Researcher: The target is a BolA family transcriptional regulator from Rhodobacterales: MQVRLIIQNKLEKVFKPHTLNVIDESYKHVGHIGYRPEGETHFRVEMKSTAFKGLNRLEMQRQVFKVLKNEMNNQIHALSLHLSE

The starting nanobody, numbered sequentially along its chain, is: QVQLQQSGGGLVQAGGSLRLSCAASGRTSTLKILGWFRQAPGKEREFVGGIYLNGTTGTYADSVRGRFTISRDDAKATVYLQMNSLKPEDTAVYYCATSSEWLDLRFPESYSIWGQGTQVTVSS

Predicted complex (target, then binder):
Amino acid sequence: MQVRLIIQNKLEKVFKPHTLNVIDESYKHVGHIGYRPEGETHFRVEMKSTAFKGLNRLEMQRQVFKVLKNEMNNQIHALSLHLSE
Amino acid sequence: QVQLQQSGGGLVQAGGSLRLSCAASGRTSTLKILGWFRQAPGKEREFVGGIYLNGTTGTYADSVRGRFTISRDDAKATVYLQMNSLKPEDTAVYYCATSSEWLDLRFPESYSIWGQGTQVTVSS
Repeated sequence: MQVRLIIQNKLEKVFKPHTLNVIDESYKHVGHIGYRPEGETHFRVEMKSTAFKGLNRLEMQRQVFKVLKNEMNNQIHALSLHLSE
Repeated sequence: QVQLQQSGGGLVQAGGSLRLSCAASGRTSTLKILGWFRQAPGKEREFVGGIYLNGTTGTYADSVRGRFTISRDDAKATVYLQMNSLKPEDTAVYYCATSSEWLDLRFPESYSIWGQGTQVTVSS
């Protein structure tokens, strides 16, 4: 299963978001001439969910990173979060 | 516990280059993220770039994209910030920071351990 779809499915199950966009940004690379990142490793998540009601930014991030812990340990090399209720 | 030691700053003319170093000591195997921030006098600390330590590719603020590059030497437990095409507006104290948690790189509150700071001055 594609890493993007794994992320999308997990976030939908836990947060039941009104809006969810999981964007693969893995094409970007810096630091090596001719080097490109392999596979799906860099993502941006834009998510709106009432599950975040009453949480500050750090609390919202911790909730998302907890859900994606296995993917962060293995496949994801960069993840930016744009979270709101 | 972990400590960060910074080096590599100084005075440079516009258009020049510098490489900053951030050497980690202590229990470094638990670290998950490393970020670079900068603070000019009278301004808020701003994100420059960062890296998730399970990978090799950095994330950068728009103001430095294409000019700054993060790299690592795992044998030395050191992360570098290569700064090219420096401009006077890059003048600031630069900080490296790290955490043992996976968190968003862009925010200072993601980081629990901070280096001492390194002055970079870019003259016109």

Modeller: All structures and binding effects here are model predictions, and experiments could show something different.

Researcher: What does D104P do in the nanobody's CDR3?

Modeller: Predicted affinity falls sharply. D104 hydrogen-bonds to the backbone of target L81 and, through its own backbone, to target Q61. With proline, no reliable complex emerges. Losing the carboxylate, constraining the loop, or both could be responsible.

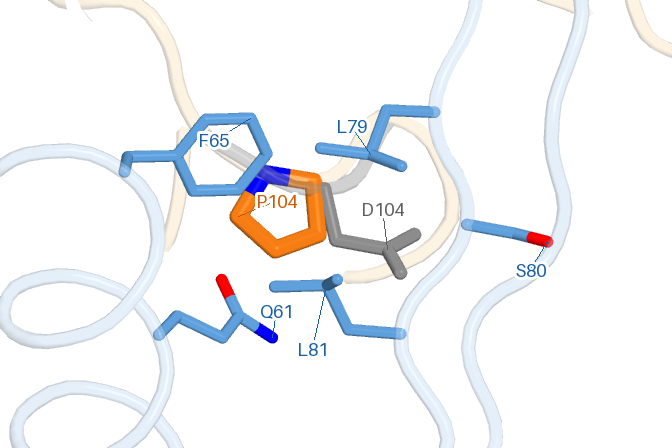
D104P is overlaid on the earlier pose near target Q61 and L81, with the old side chain gray, the new one orange and target residues blue. Dashes in these pictures mark polar contacts in a single prediction; the text goes by what most predictions agree on, which may be fewer bonds.

Researcher: And L103F, next door?

Modeller: The modelled interaction gets stronger, and this mutant becomes the template. Both side chains rest against L58 and R62 on a target helix. The ring may cover them better, but the contacts don't clearly explain the gain, especially as binder N54 and W102 each lose a hydrogen bond.

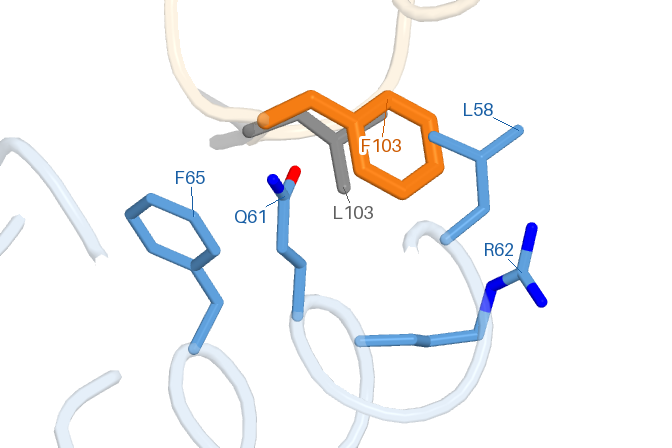
L103F is shown with target L58, Q61, R62 and F65.

Researcher: What about Y52M+G55K in CDR2?

Modeller: The pair is predicted to boost binding, so both carry forward. Methionine keeps target M72 and H77 but gives up tyrosine's contacts with F65, A78 and the L79 backbone. Where glycine only grazed target H77, lysine lies against it and bonds to the M72 and N74 backbones. Other contacts shift too, and neither substitution can be credited alone.

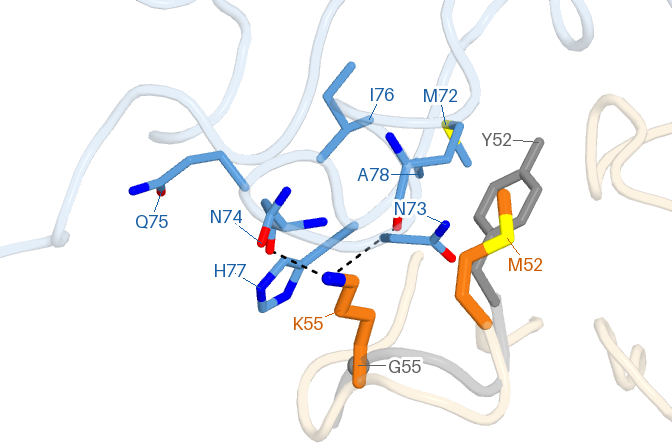
Y52M+G55K is shown with the target stretch from M72 to A78.

Researcher: How does T57R in CDR2 fare?

Modeller: Predicted binding is essentially unchanged, and the template keeps threonine. Threonine touches and hydrogen-bonds to target H77. Arginine trades that bond for one to target T41, forms a salt bridge with E38 and lies along V30, H42 and H77. The cost of immobilizing and desolvating a long, charged side chain may cancel those additions.

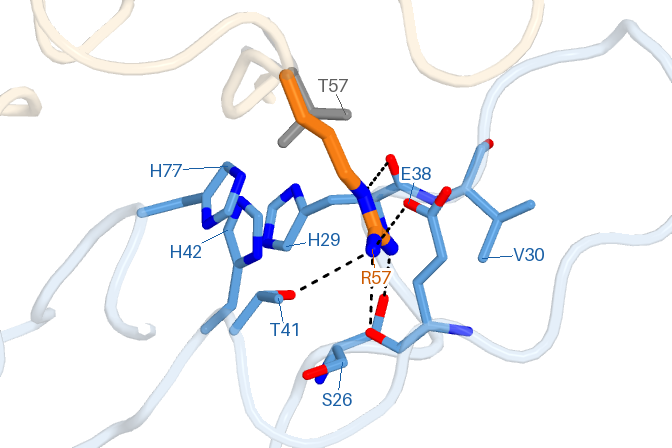
T57R is shown with target V30, E38, T41, H42 and H77.

Researcher: What happens with E101Q in CDR3?

Modeller: Predicted binding is reduced, so glutamate stays. It forms a salt bridge with target R62, which glutamine hardly reaches. Since the two side chains are similar in size, the negative charge is probably what matters.

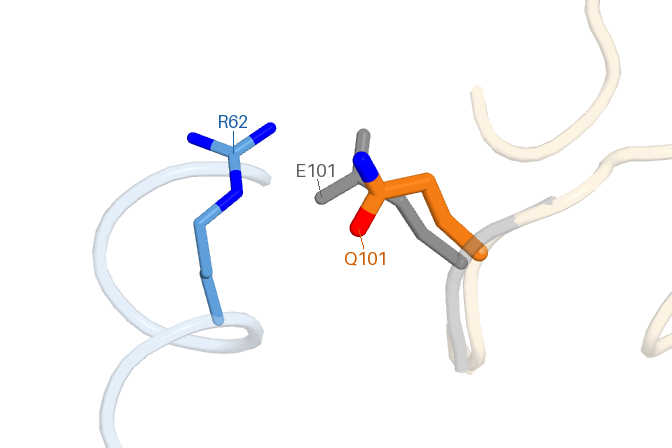
E101Q is shown with target R62.

Researcher: And T59Y in CDR2?

Modeller: Predicted affinity rises, making this the template. Threonine meets only H29 in a target loop, whereas tyrosine also spans H42, A78 and S80 on the target's strands. A broad, flat ring seems well suited to covering this surface.

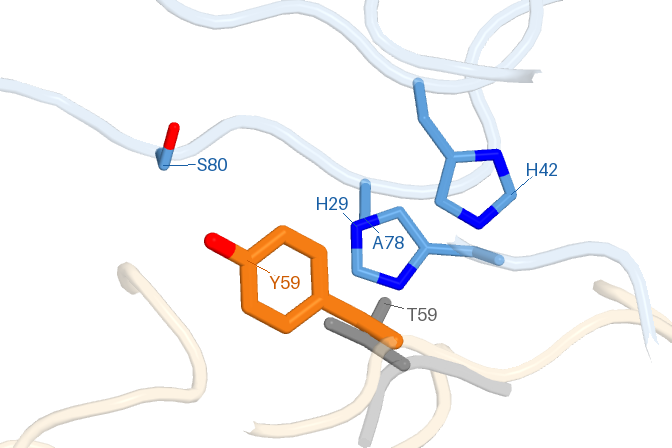
T59Y is shown with target H29, H42, A78 and S80.

Researcher: What does F107Y do in CDR3?

Modeller: It leaves predicted binding about level and isn't adopted. Either ring sits against target R57, and the added hydroxyl shows no new interaction.

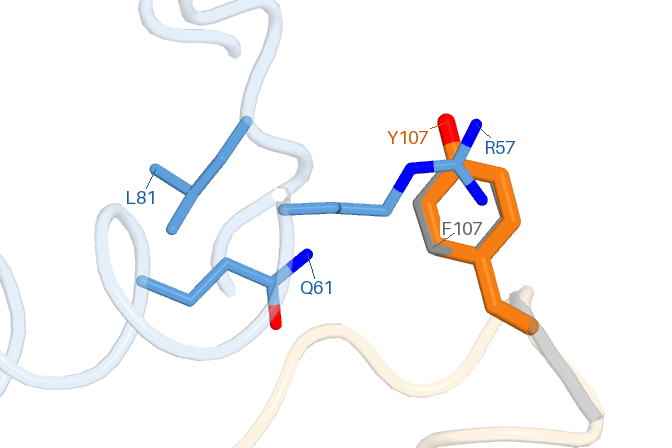
F107Y is shown with target R57, Q61 and L81.

Researcher: What about the reversion F103L?

Modeller: Predicted binding is virtually unchanged, and phenylalanine remains. Leucine covers the same target L58 and R62, and adds Q61. The ring's earlier advantage doesn't recur here, so it may depend on the surrounding sequence.

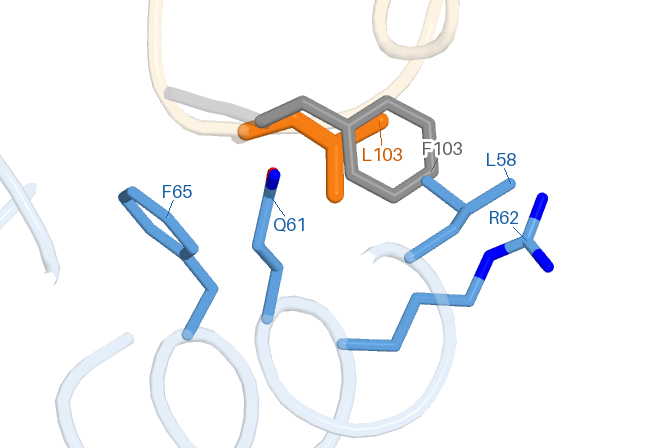
F103L is shown with target L58, Q61, R62 and F65.

Researcher: And F107L?

Modeller: The modelled interaction gets much weaker, so the template stands. Leucine still touches target R57, so a missing partner isn't the explanation. An aromatic face can stack against arginine's positively charged group, which leucine cannot reproduce. That would fit with tyrosine being tolerated.

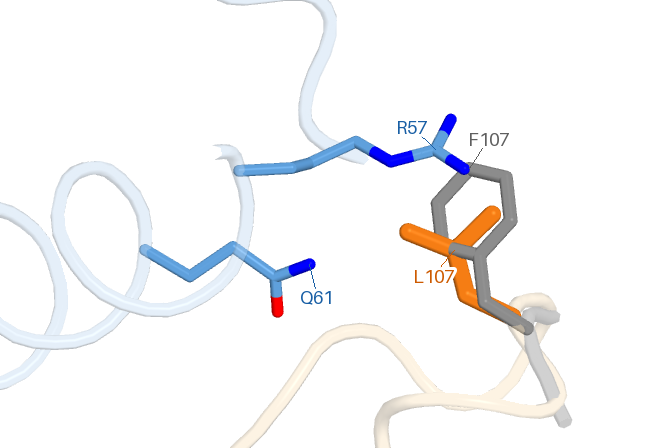
F107L is shown with target R57 and Q61.

Researcher: How does L105W in CDR3 turn out?

Modeller: It is computed to be strongly unfavorable and is dropped. Leucine just brushes target A78, while tryptophan presses against it, and binder K55 switches its bond from the target's N74 backbone to I76. Those changes hardly explain so large a loss, though the bulky ring may strain the loop.

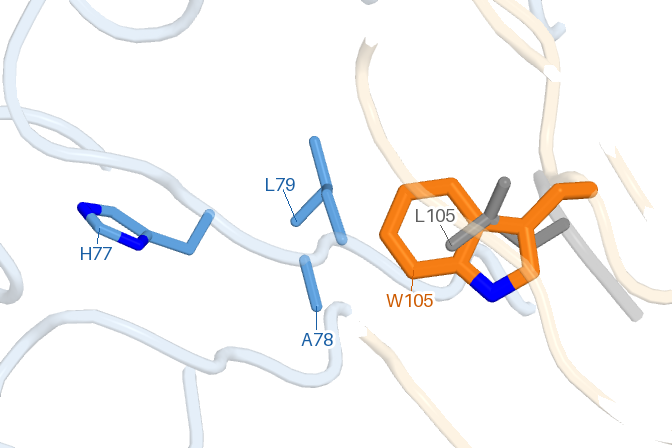
L105W is shown with target H77, A78 and L79.

Researcher: What does M52S do in CDR2?

Modeller: Predicted binding is improved, and serine joins the template. It exchanges methionine's nonpolar contacts with target F65 and M72 for a hydrogen bond to the H77 backbone. Binder T69 also gains a bond to the target's G31 backbone and binder D104 meets target S80, although K55 loses its bond to target N74. A small polar residue may let the nanobody settle more comfortably.

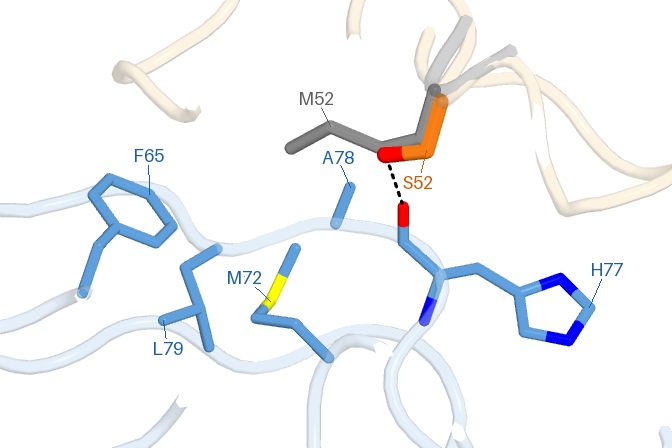
M52S is shown with target F65, M72, H77, A78 and L79.

Researcher: And F103L on this template?

Modeller: Predicted affinity holds roughly steady, so phenylalanine is retained. Both residues contact target L58 and R62, with small rearrangements elsewhere. Either hydrophobic side chain appears adequate in this setting.

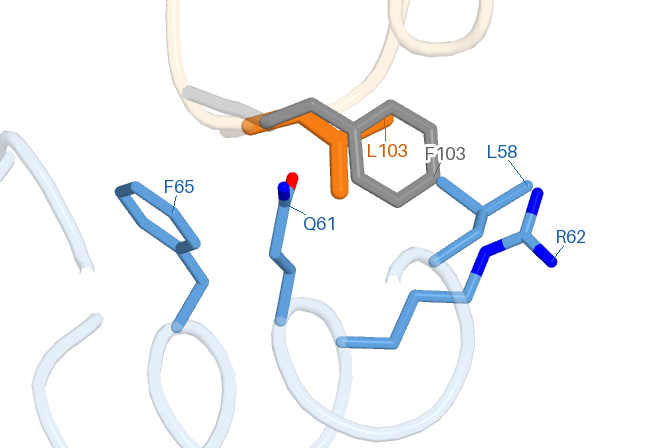
F103L is shown with target L58, Q61, R62 and F65.

Researcher: What about F107V?

Modeller: It is predicted to diminish binding and is set aside. Valine stays in touch with target R57 but, like leucine, offers no ring for stacking. Binder T69 also loses its bond to the target's G31 backbone.

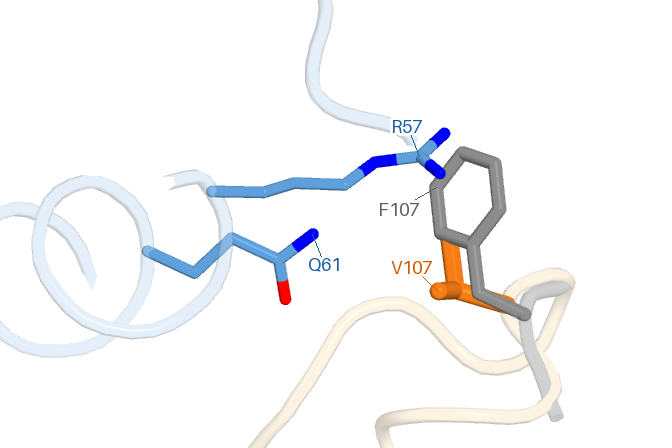
F107V is shown with target R57 and Q61.

Researcher: And F103D?

Modeller: Predicted affinity falls steeply, leaving the template as it is. Phenylalanine rests on target L58 and R62, but the aspartate mutant has no trustworthy placement. Although an acid might seem a match for R62, this spot apparently needs nonpolar surface against L58 and the arginine's hydrocarbon stem.

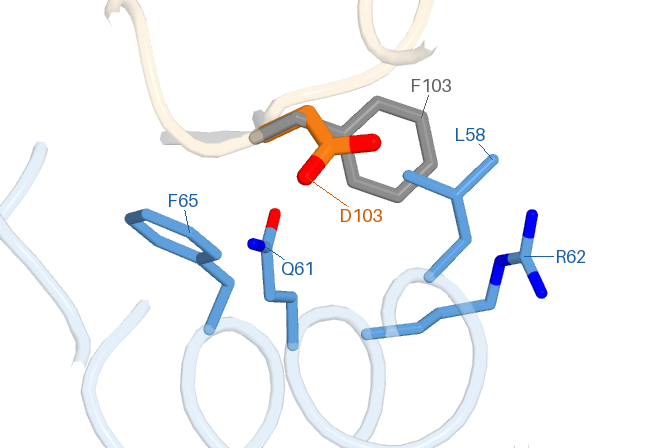
F103D is overlaid on the earlier pose beside target L58, Q61, R62 and F65.

Researcher: What comes of T57E+Y59T?

Modeller: The modelled interaction gets weaker, and neither is kept. Glutamate preserves the contact and hydrogen bond with target H77 and adds G34. Threonine at 59 touches target H29 and bonds to H42, but gives up A78 and S80. Binder G58 and Y60 also lose their bonds to target H42 and H29. Removing the ring is a plausible cause given the T59Y result, but glutamate's share can't be separated.

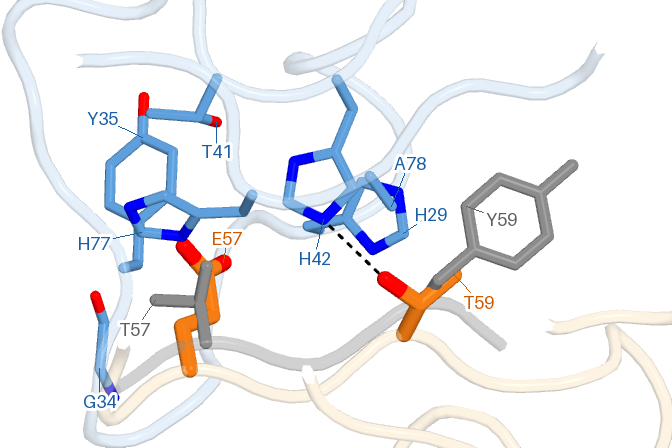
T57E+Y59T is shown with target H29, G34, H42, H77 and A78.

Researcher: How about D104S?

Modeller: Predicted binding is greatly reduced, so aspartate stays. D104 bonds to target Q61 and the L81 backbone and touches S80, whereas serine yields no dependable pose. Serine lacks proline's backbone restrictions, so the two results together suggest that the aspartate side chain itself is needed.

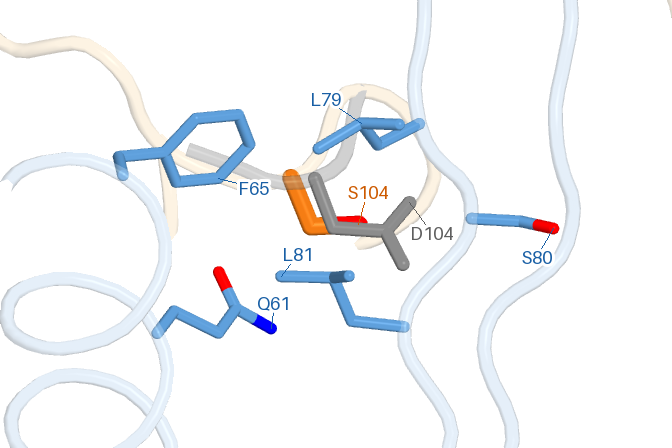
D104S is overlaid on the earlier pose near target Q61, S80 and L81.

Researcher: And F107L on the current template?

Modeller: Predicted affinity falls again, though less severely, and phenylalanine stays. Leucine still meets target R57, and new contacts from binder K55 to target I76 and binder F103 to target Q61 don't compensate. This again points to a preference for an aromatic ring.

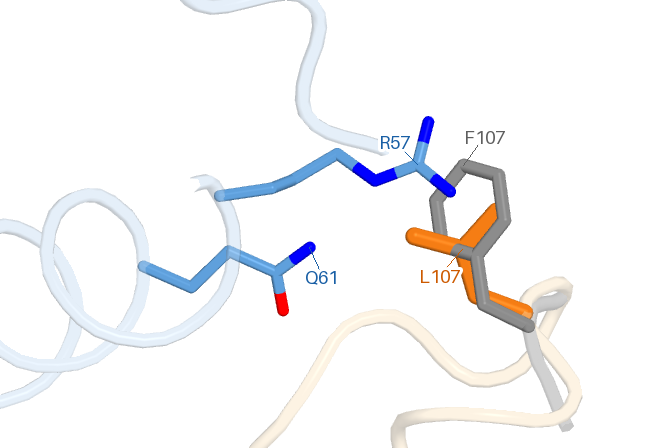
F107L is shown with target R57 and Q61.

Researcher: What does W102M do in CDR3?

Modeller: It is computed to be about neutral, and the template keeps tryptophan. Both residues nestle against target F65 and M72, so a flexible hydrophobic chain seems able to replace the ring. Binder K55 gains bonds to the target backbone while N54 loses one.

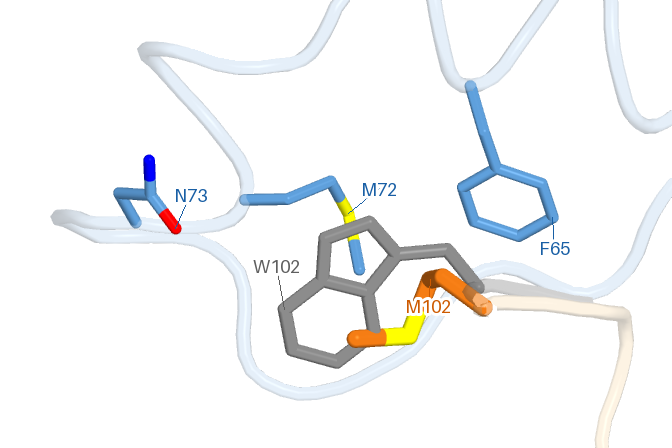
W102M is shown with target F65, M72 and N73.

Researcher: And Y59F?

Modeller: Predicted binding is effectively unchanged, so tyrosine remains. Phenylalanine covers the same target H29, H42, A78 and S80, suggesting that the ring supplies the benefit and the hydroxyl is dispensable.

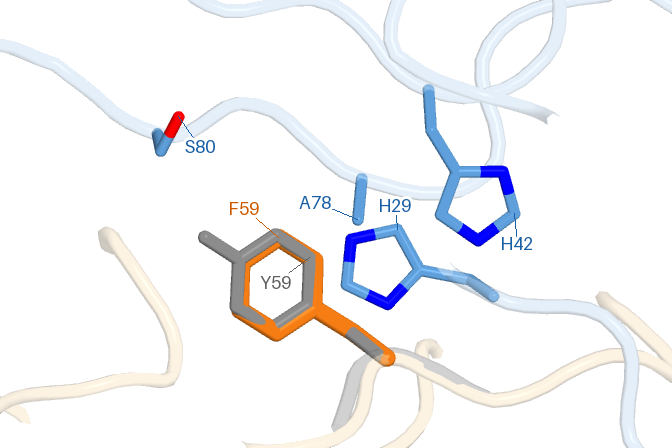
Y59F is shown with target H29, H42, A78 and S80.

Researcher: Which design comes out best overall?

Modeller: The template carrying Y52S+G55K+T59Y+L103F. Its modelled interaction is far stronger than the starting nanobody's, and its interface is predicted with confidence.

Its sequence is: QVQLQQSGGGLVQAGGSLRLSCAASGRTSTLKILGWFRQAPGKEREFVGGISLNKTTGYYADSVRGRFTISRDDAKATVYLQMNSLKPEDTAVYYCATSSEWFDLRFPESYSIWGQGTQVTVSS

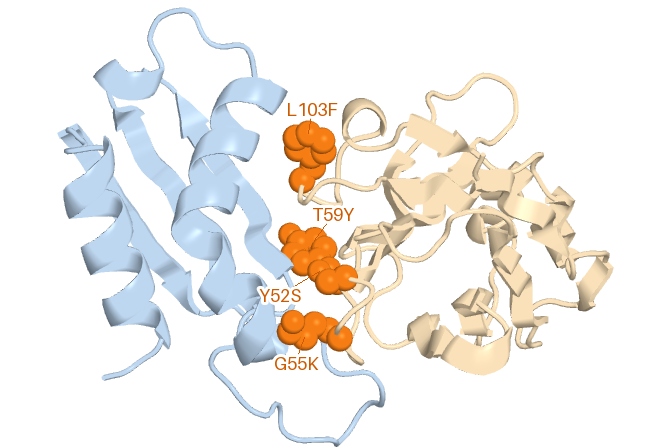
The final complex is shown with the target pale blue, the nanobody pale orange and the side chains that differ from the start as orange spheres.

Researcher: What does this target want from a binder?

Modeller: In CDR3, the predictions favor aspartate at 104 to engage target Q61 and the L81 backbone, a negative charge at 101 facing target R62, and an aromatic ring at 107 against target R57. Binder positions 102 and 103 suit hydrophobic side chains: tryptophan or methionine over target F65 and M72, and phenylalanine or leucine over L58 and R62.

In CDR2, they favor an aromatic ring at 59 across target H29, H42, A78 and S80, and serine over methionine at 52, beside the target's H77 backbone. Lysine at 55 reaches the target's M72 backbone, though its own contribution is never isolated.

They disfavor proline or serine at binder position 104, glutamine at 101, aspartate at 103, leucine or valine at 107, and tryptophan at 105. Extra contacts alone, as with arginine at binder position 57, don't ensure a rise in predicted affinity.